The target was the Macro domain of human protein mono-ADP-ribosyltransferase PARP14.

Target sequence: DSGVYEMKIGSIIFQVASGDITKEEADVIVNSTSNSFNLKAGVSKAILECAGQNVERECSQQAQQRKNDYIITGGGFLRCKNIIHVIGGNDVKSSVSSVLQECEKKNYSSICLPAIGTGNAKQHPDKVAEAIIDAIEDFVQKGSAQSVKKVKVVIFLPQVLDVFYANMKKRE

Starting minibinder sequence: QRARVREYIDAAGAGFKNPAGLESLLFRLLDLINDKKATPEEKEEYEELYDEVEDRLYELYKANPDNEEYRRRFSQ

Structure prediction before any mutation:
């Protein structure tokens, strides 16, 4: 039950698995955080601690410069080229759409994200799963998927993984 | 209602005895938080309980990296 689940969405391989997102390797790893980009709770704590203080400093500097719906930093000590920090309380579909668009701008092929918004932001896993997959489907339907080939959701809590799996199955 | 939820948290938080039960409680708390009939006072209390359960789950899983259930899941 806890393995990797996979489906194709157009040209994109979409995967979900339970695990520790800080152990993943991808062009982009997504962090679900607060509107001040400094949340250290649950998965966001693990991401910032692993990424290191240069990334934390980038987050603080960008948050001070202007209001942001999301920010992009270096990867620090995570195995990625960039971290995209999204606000977990924002509309998840919009956040994922922004991540996909930013990855296309950089010609990136792989993205790893958590169950955005299911931690401190307290969004319901059913709604988050629907939003994430809808965003990818819309992205493909619009013909926007050129560089992005793989999107993996790495989920800390097994029961949240079950919610994603159920959503995936009803779409197949 | 709140007293029963608090008692469950205290009993479940005594150790790494029932992580699945704590996860189920987290889902129940989300339902309570998002119930349109919840007063602001009730919602605040449920959110505090939610944070406690979530923190407990992260501590349990992180403190027990050799836990067979957790290790099997991450090694696949």
């Amino acid at each position: 039950d806890s393995g990797v689940y996979e489906m194709k969405i157009g040209s994109i391989i979409f995967q979900v698995a339970s695990g520790d997102i800080t152990k993943e390797e991808a062009d982009v790893i997504v962090n679900s955080t607060s509107n001040s980009f400094n949340l250290k709770a649950g998965v966001s704590k693990a991401i910032l601690e692993c990424a290191g203080q240069n990334v934390e400093r980038e987050c603080s500097q960008q948050a001070q410069q202007r209001k942001n719906d999301y920010i992009i930093t270096g990867g620090g000590f995570l195995r990625c080229k960039n971290i995209i920090h999204v606000i977990g309380g924002n509309d998840v579909k919009s956040s994922v759409s922004s991540v996909l668009q930013e990855c296309e701008k950089k010609n990136y092929s792989s993205i790893c994200l958590p169950a955005i918004g299911t931690g401190n932001a307290k969004q319901h896993p059913d709604k988050v799963a629907e939003a994430i997959i809808d965003a990818i489907e819309d992205f493909v339907q619009k013909g926007s998927a050129q560089s992005v080939k793989k999107v993996k959701v790495v989920i800390f809590l097994p029961q949240v993984l079950d919610v994603f799996y159920a959503n995936m199955k009803k779409r197949e | 209602q709140r007293a029963r939820v608090r008692e469950y948290i205290d009993a479940a938080g005594a150790g790494f005895k029932n992580p699945a039960g704590l996860e189920s409680l987290l889902f129940r708390l989300l339902d309570l938080i998002n119930d349109k009939k919840a007063t602001p006072e009730e919602k605040e209390e449920y959110e505090e309980l939610y944070d406690e359960v979530e923190d407990r789950l992260y501590e349990l899983y992180k403190a027990n990296p050799d836990n067979e259930e957790y290790r099997r899941r991450f090694s696949q």

All structures and outcomes described here were computed predictions, and none was measured in an experiment.

The first candidate carried Arg73Leu and was predicted to bind less strongly than the starting design, which remained the parent sequence. Arg73, in binder helix 4, had rested against the target's Pro158. With leucine there, the binder could not be placed reliably, so no new contacts were available to explain the loss.

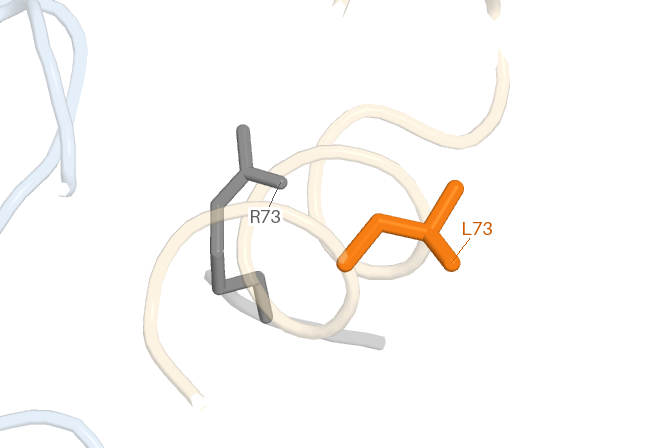
Arg73Leu, with the old binder laid onto the new pose, the old side chain gray and the new one orange; target residues, blue in other close-ups, were too distant to draw. Each close-up shows one of several predicted models, with close polar atoms joined by dashes; some don't hold up in repeat predictions, and the text doesn't count them.

Under Tyr58Val, predicted affinity went down. Tyr58, in binder helix 3, had lain against the target's Gly42, Val43 and Phe156, whereas the valine candidate had no dependable binding arrangement. Valine is short and branches near the backbone, so it may have both fallen short of this patch and suited the helix poorly.

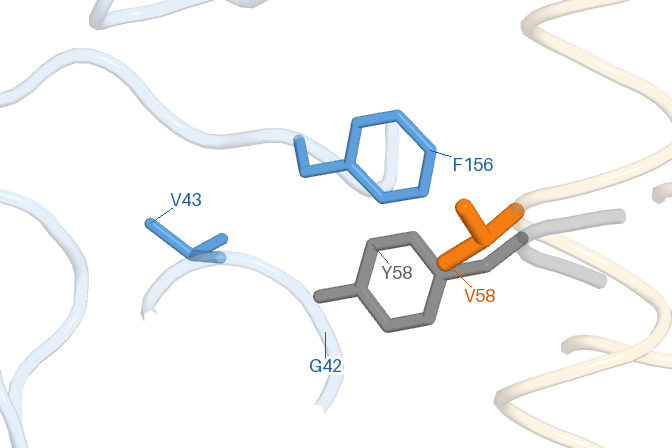
Tyr58Val beside target residues Gly42, Val43 and Phe156.

For the Glu23Gln candidate, modelled binding was weaker than that of the parent sequence. Glu23, in binder helix 2, had touched the target's Leu157, Pro158 and Gln159 and hydrogen-bonded to the Gln159 backbone. Glutamine left the binder's position uncertain. Because the side chains are similar in size, the charged carboxylate probably mattered, perhaps as a better hydrogen-bond acceptor.

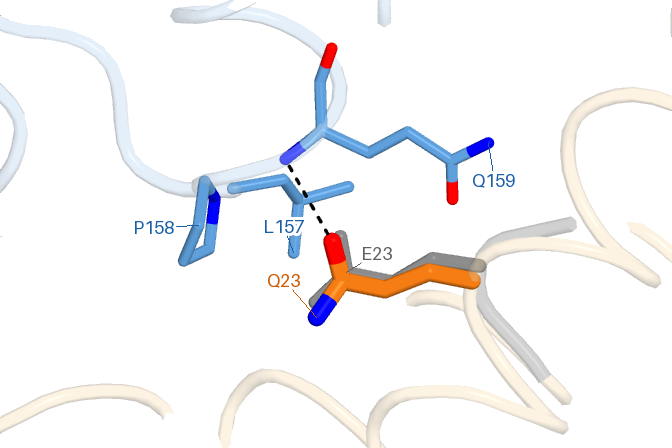
Glu23Gln with target residues Leu157, Pro158 and Gln159.

Tyr58Leu seemed to leave predicted affinity about where it was, and was not kept. Leucine retained the target's Gly42 and Phe156 but lost Val43, and the binder shifted. Binder residues Ala20 and Glu23 let go of the target's Gln159, while Leu26, Asn34 and Leu57 picked up the target's Leu157, Lys122 and Phe156, respectively. These gains and losses may have cancelled.

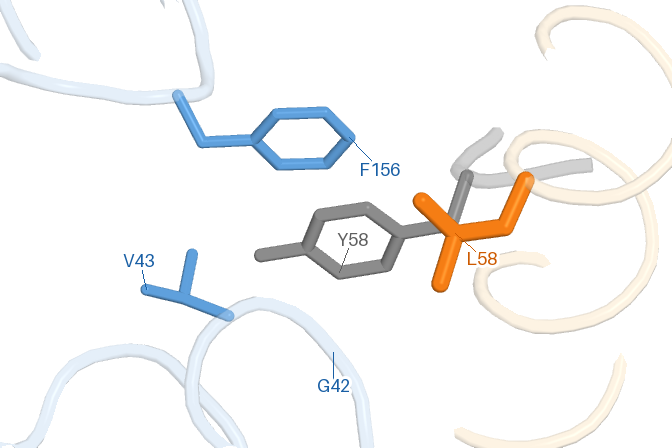
Tyr58Leu with target residues Gly42, Val43 and Phe156.

The computed binding outlook for Tyr58Phe was slightly positive, and this candidate became the parent sequence. Without its hydroxyl, the ring still met the target's Gly42 and Phe156, though no longer Val43. Taken with valine and leucine, this suggested that the patch preferred a large, wholly nonpolar side chain.

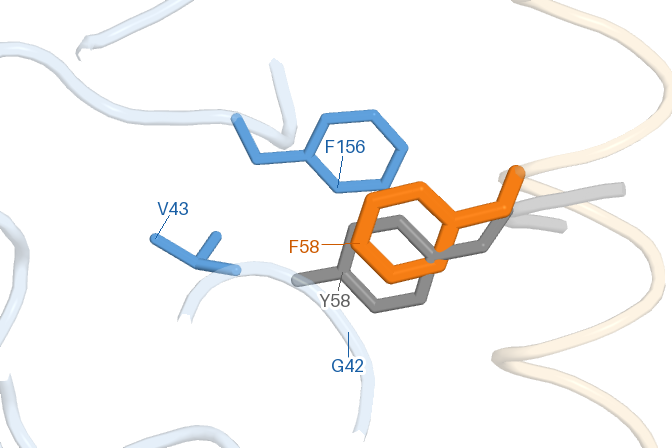
Tyr58Phe alongside the target's Gly42, Val43 and Phe156.

With Tyr70Phe added, the binder was expected to bind about as strongly, and the parent sequence stood. In binder helix 4, tyrosine had only grazed the target's Ser18, Gly19 and Pro158, whereas phenylalanine settled against Pro158. Losses elsewhere may have offset this, including the hydrogen bond from binder Ser24 to target Gln159 and the contact of binder Leu57 with target Leu157.

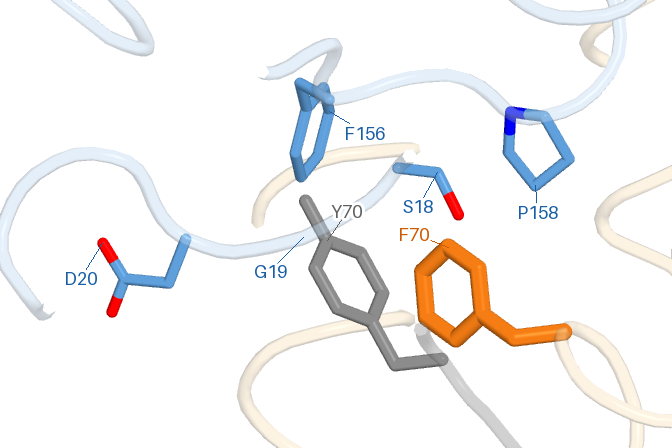
Tyr70Phe with target residues Ser18, Gly19, Asp20, Phe156 and Pro158.

Under Arg73Leu, now tried with Phe58 in place, predicted affinity fell. In this parent sequence, binder Arg73 formed a salt bridge with the target's Asp162. Uncharged leucine could not replace that pairing and merely brushed the target's Pro158, a plausible reason for the decline. Binder Ser24 and Asp31 also lost their hydrogen bonds to the target.

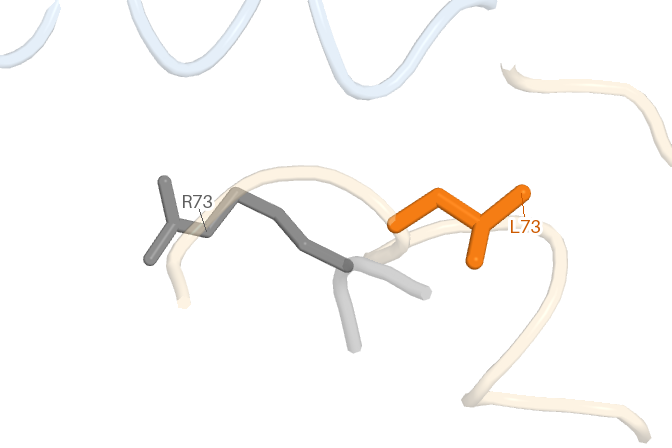
Arg73Leu, with the old binder overlaid on the new pose and no target residue near enough to draw.

The Glu54His candidate showed stronger modelled binding than the parent sequence and replaced it. Glu54, in binder helix 3, had scarcely reached the target's loop residue Gly119, but histidine lay against it. Glycine leaves the backbone exposed, and a flat ring may have covered it better than a flexible, charged side chain. Elsewhere, binder Glu23 and Tyr70 gained contact with the target's Pro158 and Ser18, respectively, while binder Asp31 lost its hydrogen bond to target His124.

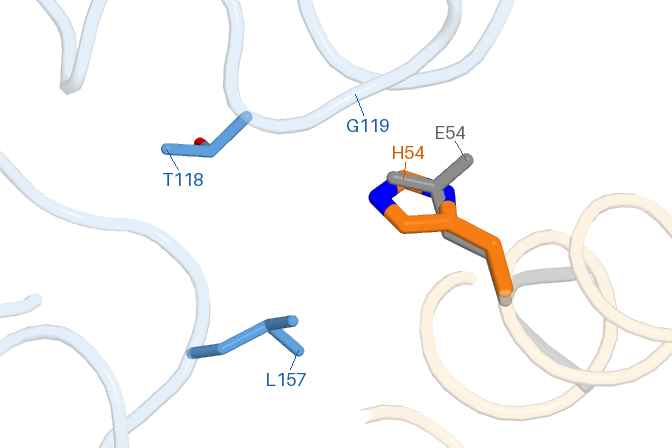
Glu54His with the target's Thr118, Gly119 and Leu157.

It appeared that Tyr61Phe left computed affinity roughly unchanged, so tyrosine stayed. Tyr61, in binder helix 3, had covered the target's Phe156, Leu157 and Pro158; phenylalanine kept Phe156 but traded the others for Gly19 and Asp20. A new salt bridge from binder Lys62 to target Asp20 may have helped balance the hydrogen bonds to target Gln159 that binder Ala20 and Ser24 lost.

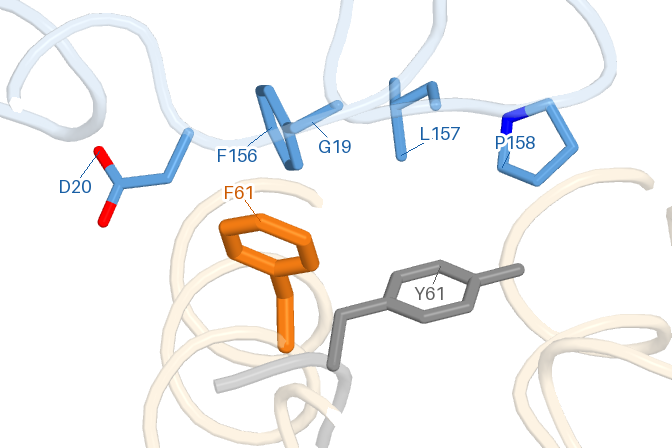
Tyr61Phe among target residues Gly19, Asp20, Phe156, Leu157 and Pro158.

For Ser24Arg, the predicted effect on binding was about neutral, and the substitution was set aside. Serine, in binder helix 2, had hydrogen-bonded to the target's Gln159. Arginine did so through its backbone, so the long, charged side chain apparently added little. Binder Tyr70 and Phe74 gained contacts, while Ala20, Phe27 and Arg73 lost some.

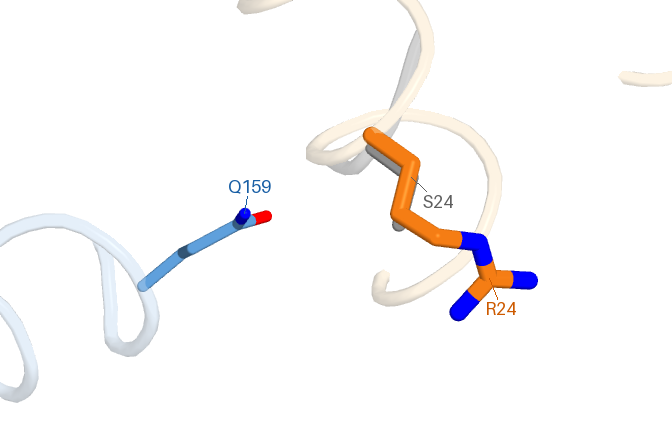
Ser24Arg beside the target's Gln159.

Given Phe74Ala, the binder was predicted to bind about as well as before, and the parent sequence was retained. Phe74, in binder helix 4, had touched the target's Ser18, Pro158 and Leu161. Alanine still reached Pro158 and Leu161, and binder Arg71 took up hydrogen bonding with target Ser18. The ring therefore seemed dispensable, perhaps because its neighbours could compensate.

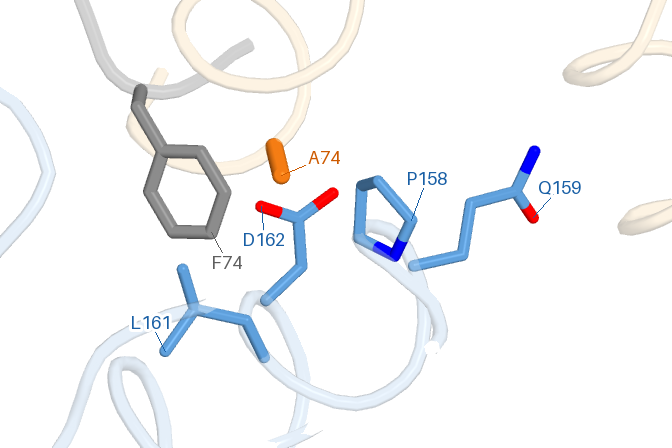
Phe74Ala, with the old binder laid onto the new pose, near target residues Pro158, Gln159, Leu161 and Asp162.

Under Tyr70Phe, this time with His54 present, predicted affinity went up, and the substitution joined the parent sequence. Tyrosine had hydrogen-bonded to the target's Ser18 and leaned on Ser18 and Pro158, yet phenylalanine made no lasting target contact, so its own contacts did not explain the gain. The benefit may have been indirect: binder Asn67 now hydrogen-bonded to the backbone of target Phe156 and touched Pro158. Against that, binder Arg73 lost its salt bridge to target Asp162, and binder Glu68 came near that like charge. The same substitution had been neutral earlier, so its value appeared to depend on the surrounding sequence.

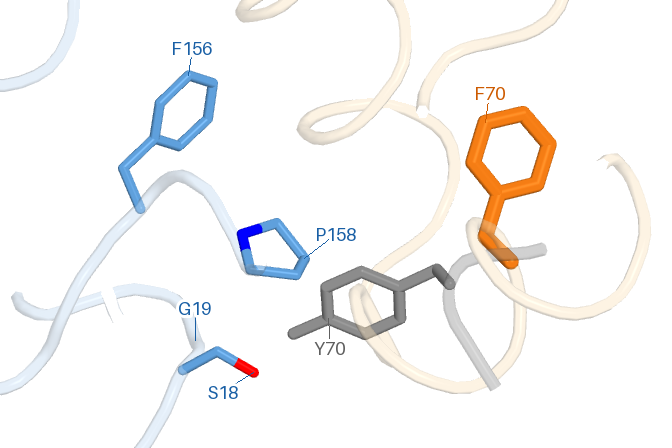
Tyr70Phe with the target's Ser18, Gly19, Phe156 and Pro158.

When Tyr61Phe was assessed in this new parent sequence, modelled binding was weaker. The ring again left the target's Leu157 and Pro158 for Gly19 and Asp20, while keeping Phe156. This time binder Asn67 lost its newly acquired hydrogen bond to the target backbone, which may explain why a previously tolerated change now carried a cost. Binder Phe27 and Leu30 also parted from the target's Val163 and Pro125, respectively.

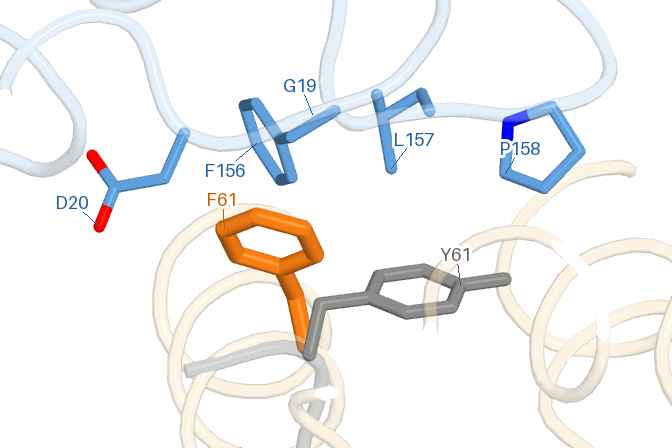
Tyr61Phe with the target's Gly19, Asp20, Phe156, Leu157 and Pro158.

Tyr50Phe seemed to leave expected affinity much the same, and was not carried forward. Tyr50, in binder helix 3, had hydrogen-bonded to the backbone of target Thr118 and rested on Lys122. Phenylalanine gave up the bond but touched the target's Gly119 as well as Lys122. New contacts from binder Ile33 and Asn34 to the same target loop may have made up the difference.

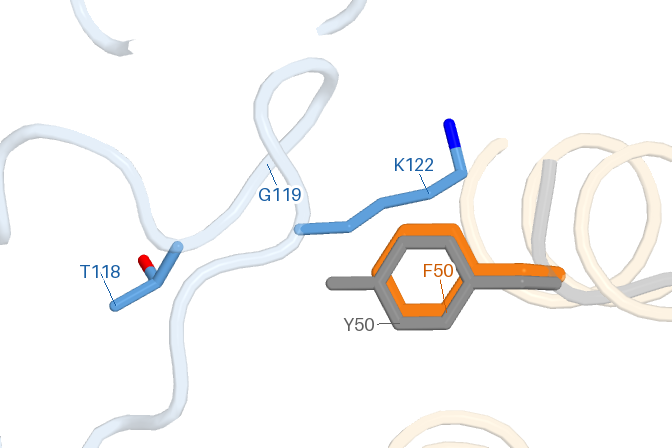
Tyr50Phe beside target residues Thr118, Gly119 and Lys122.

The predicted binding outlook for Tyr61Ile was strongly negative. Where the binder's tyrosine had spanned the target's Phe156, Leu157 and Pro158, isoleucine reached only Phe156, and binder Asn67 again lost its hydrogen bond. The loss was larger than with phenylalanine, suggesting that a broad aromatic ring mattered here in addition to the hydroxyl.

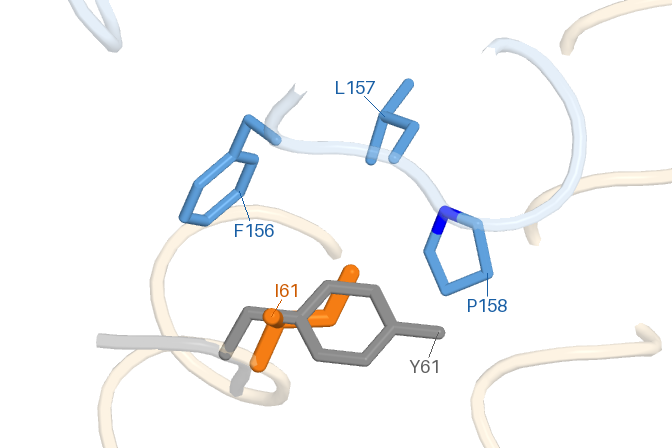
Tyr61Ile with target residues Phe156, Leu157 and Pro158.

With the reversion Phe58Tyr, the binder was predicted to bind less strongly, so phenylalanine stayed. Tyrosine kept the target's Gly42 and Phe156 and added Ala46, but binder Tyr61, Phe27 and Leu30 lost the target's Phe156, Val163 and Pro125, respectively. Accommodating the hydroxyl may have disturbed the wider fit, consistent with the slight benefit of removing it earlier.

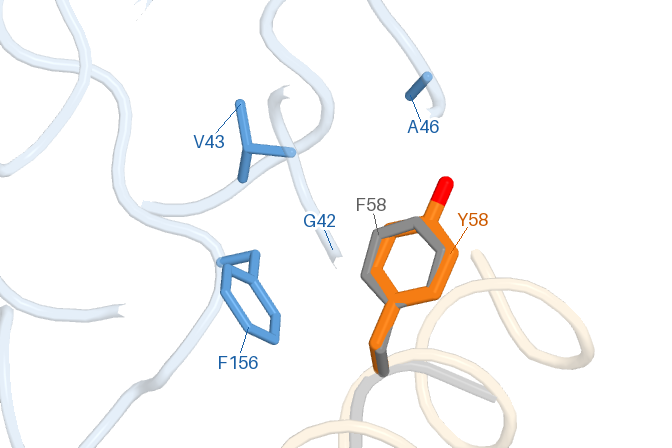
Phe58Tyr among the target's Gly42, Val43, Ala46 and Phe156.

Under Leu57Trp, computed affinity dropped sharply. Leu57, in binder helix 3, had sat against the target's Leu157, and no trustworthy arrangement of the complex emerged with tryptophan. Its bulky rings may not have fitted the space, although there were no contacts to confirm this.

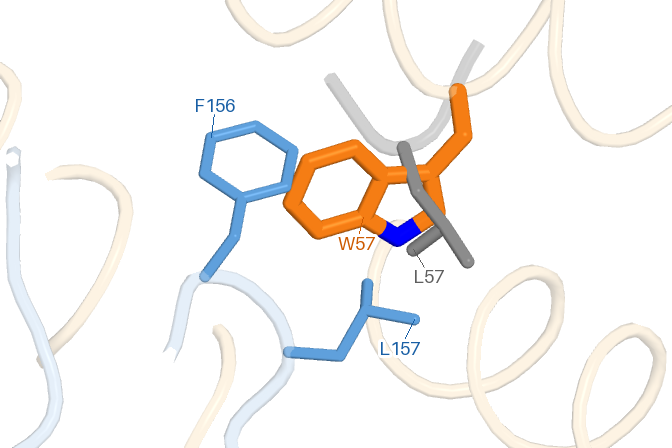
Leu57Trp beside the target's Phe156 and Leu157.

The best design overall carried Glu54His, Tyr58Phe and Tyr70Phe. It was predicted to bind far better than the starting design, with moderate confidence in its modelled interface.

Final sequence: QRARVREYIDAAGAGFKNPAGLESLLFRLLDLINDKKATPEEKEEYEELYDEVHDRLFELYKANPDNEEFRRRFSQ

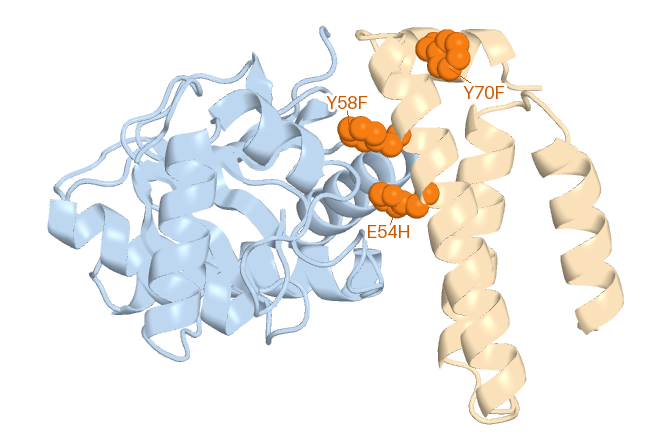
The whole final complex, with the target pale blue, the binder pale orange and the side chains changed by Glu54His, Tyr58Phe and Tyr70Phe as orange spheres.

Taken together, the predictions favored a binder whose helix 3 covered the target's nonpolar stretch from Phe156 to Pro158, with leucine at 57, phenylalanine at 58 and tyrosine at 61. At the target loop from Thr118 to Lys122, they favored histidine over glutamate at binder position 54 and accepted either tyrosine or phenylalanine at 50, while binder Asp51 paired with target Lys122. In binder helix 2, they preferred glutamate at 23, against the backbone of target Gln159. The binder's nonpolar Phe27 and Leu30 covered the area around target Pro125, though these, like Asp51, were never varied. In helix 4, phenylalanine at 70 was favored once His54 was present, apparently indirectly. Binder positions 24 and 74 tolerated the changes tried.

The predictions argued most strongly against tryptophan at binder position 57 and isoleucine at 61. They also disfavored valine or a restored hydroxyl at 58, glutamine at 23, leucine at 73 in both settings tried, and removal of the Tyr61 hydroxyl once Phe70 was in place.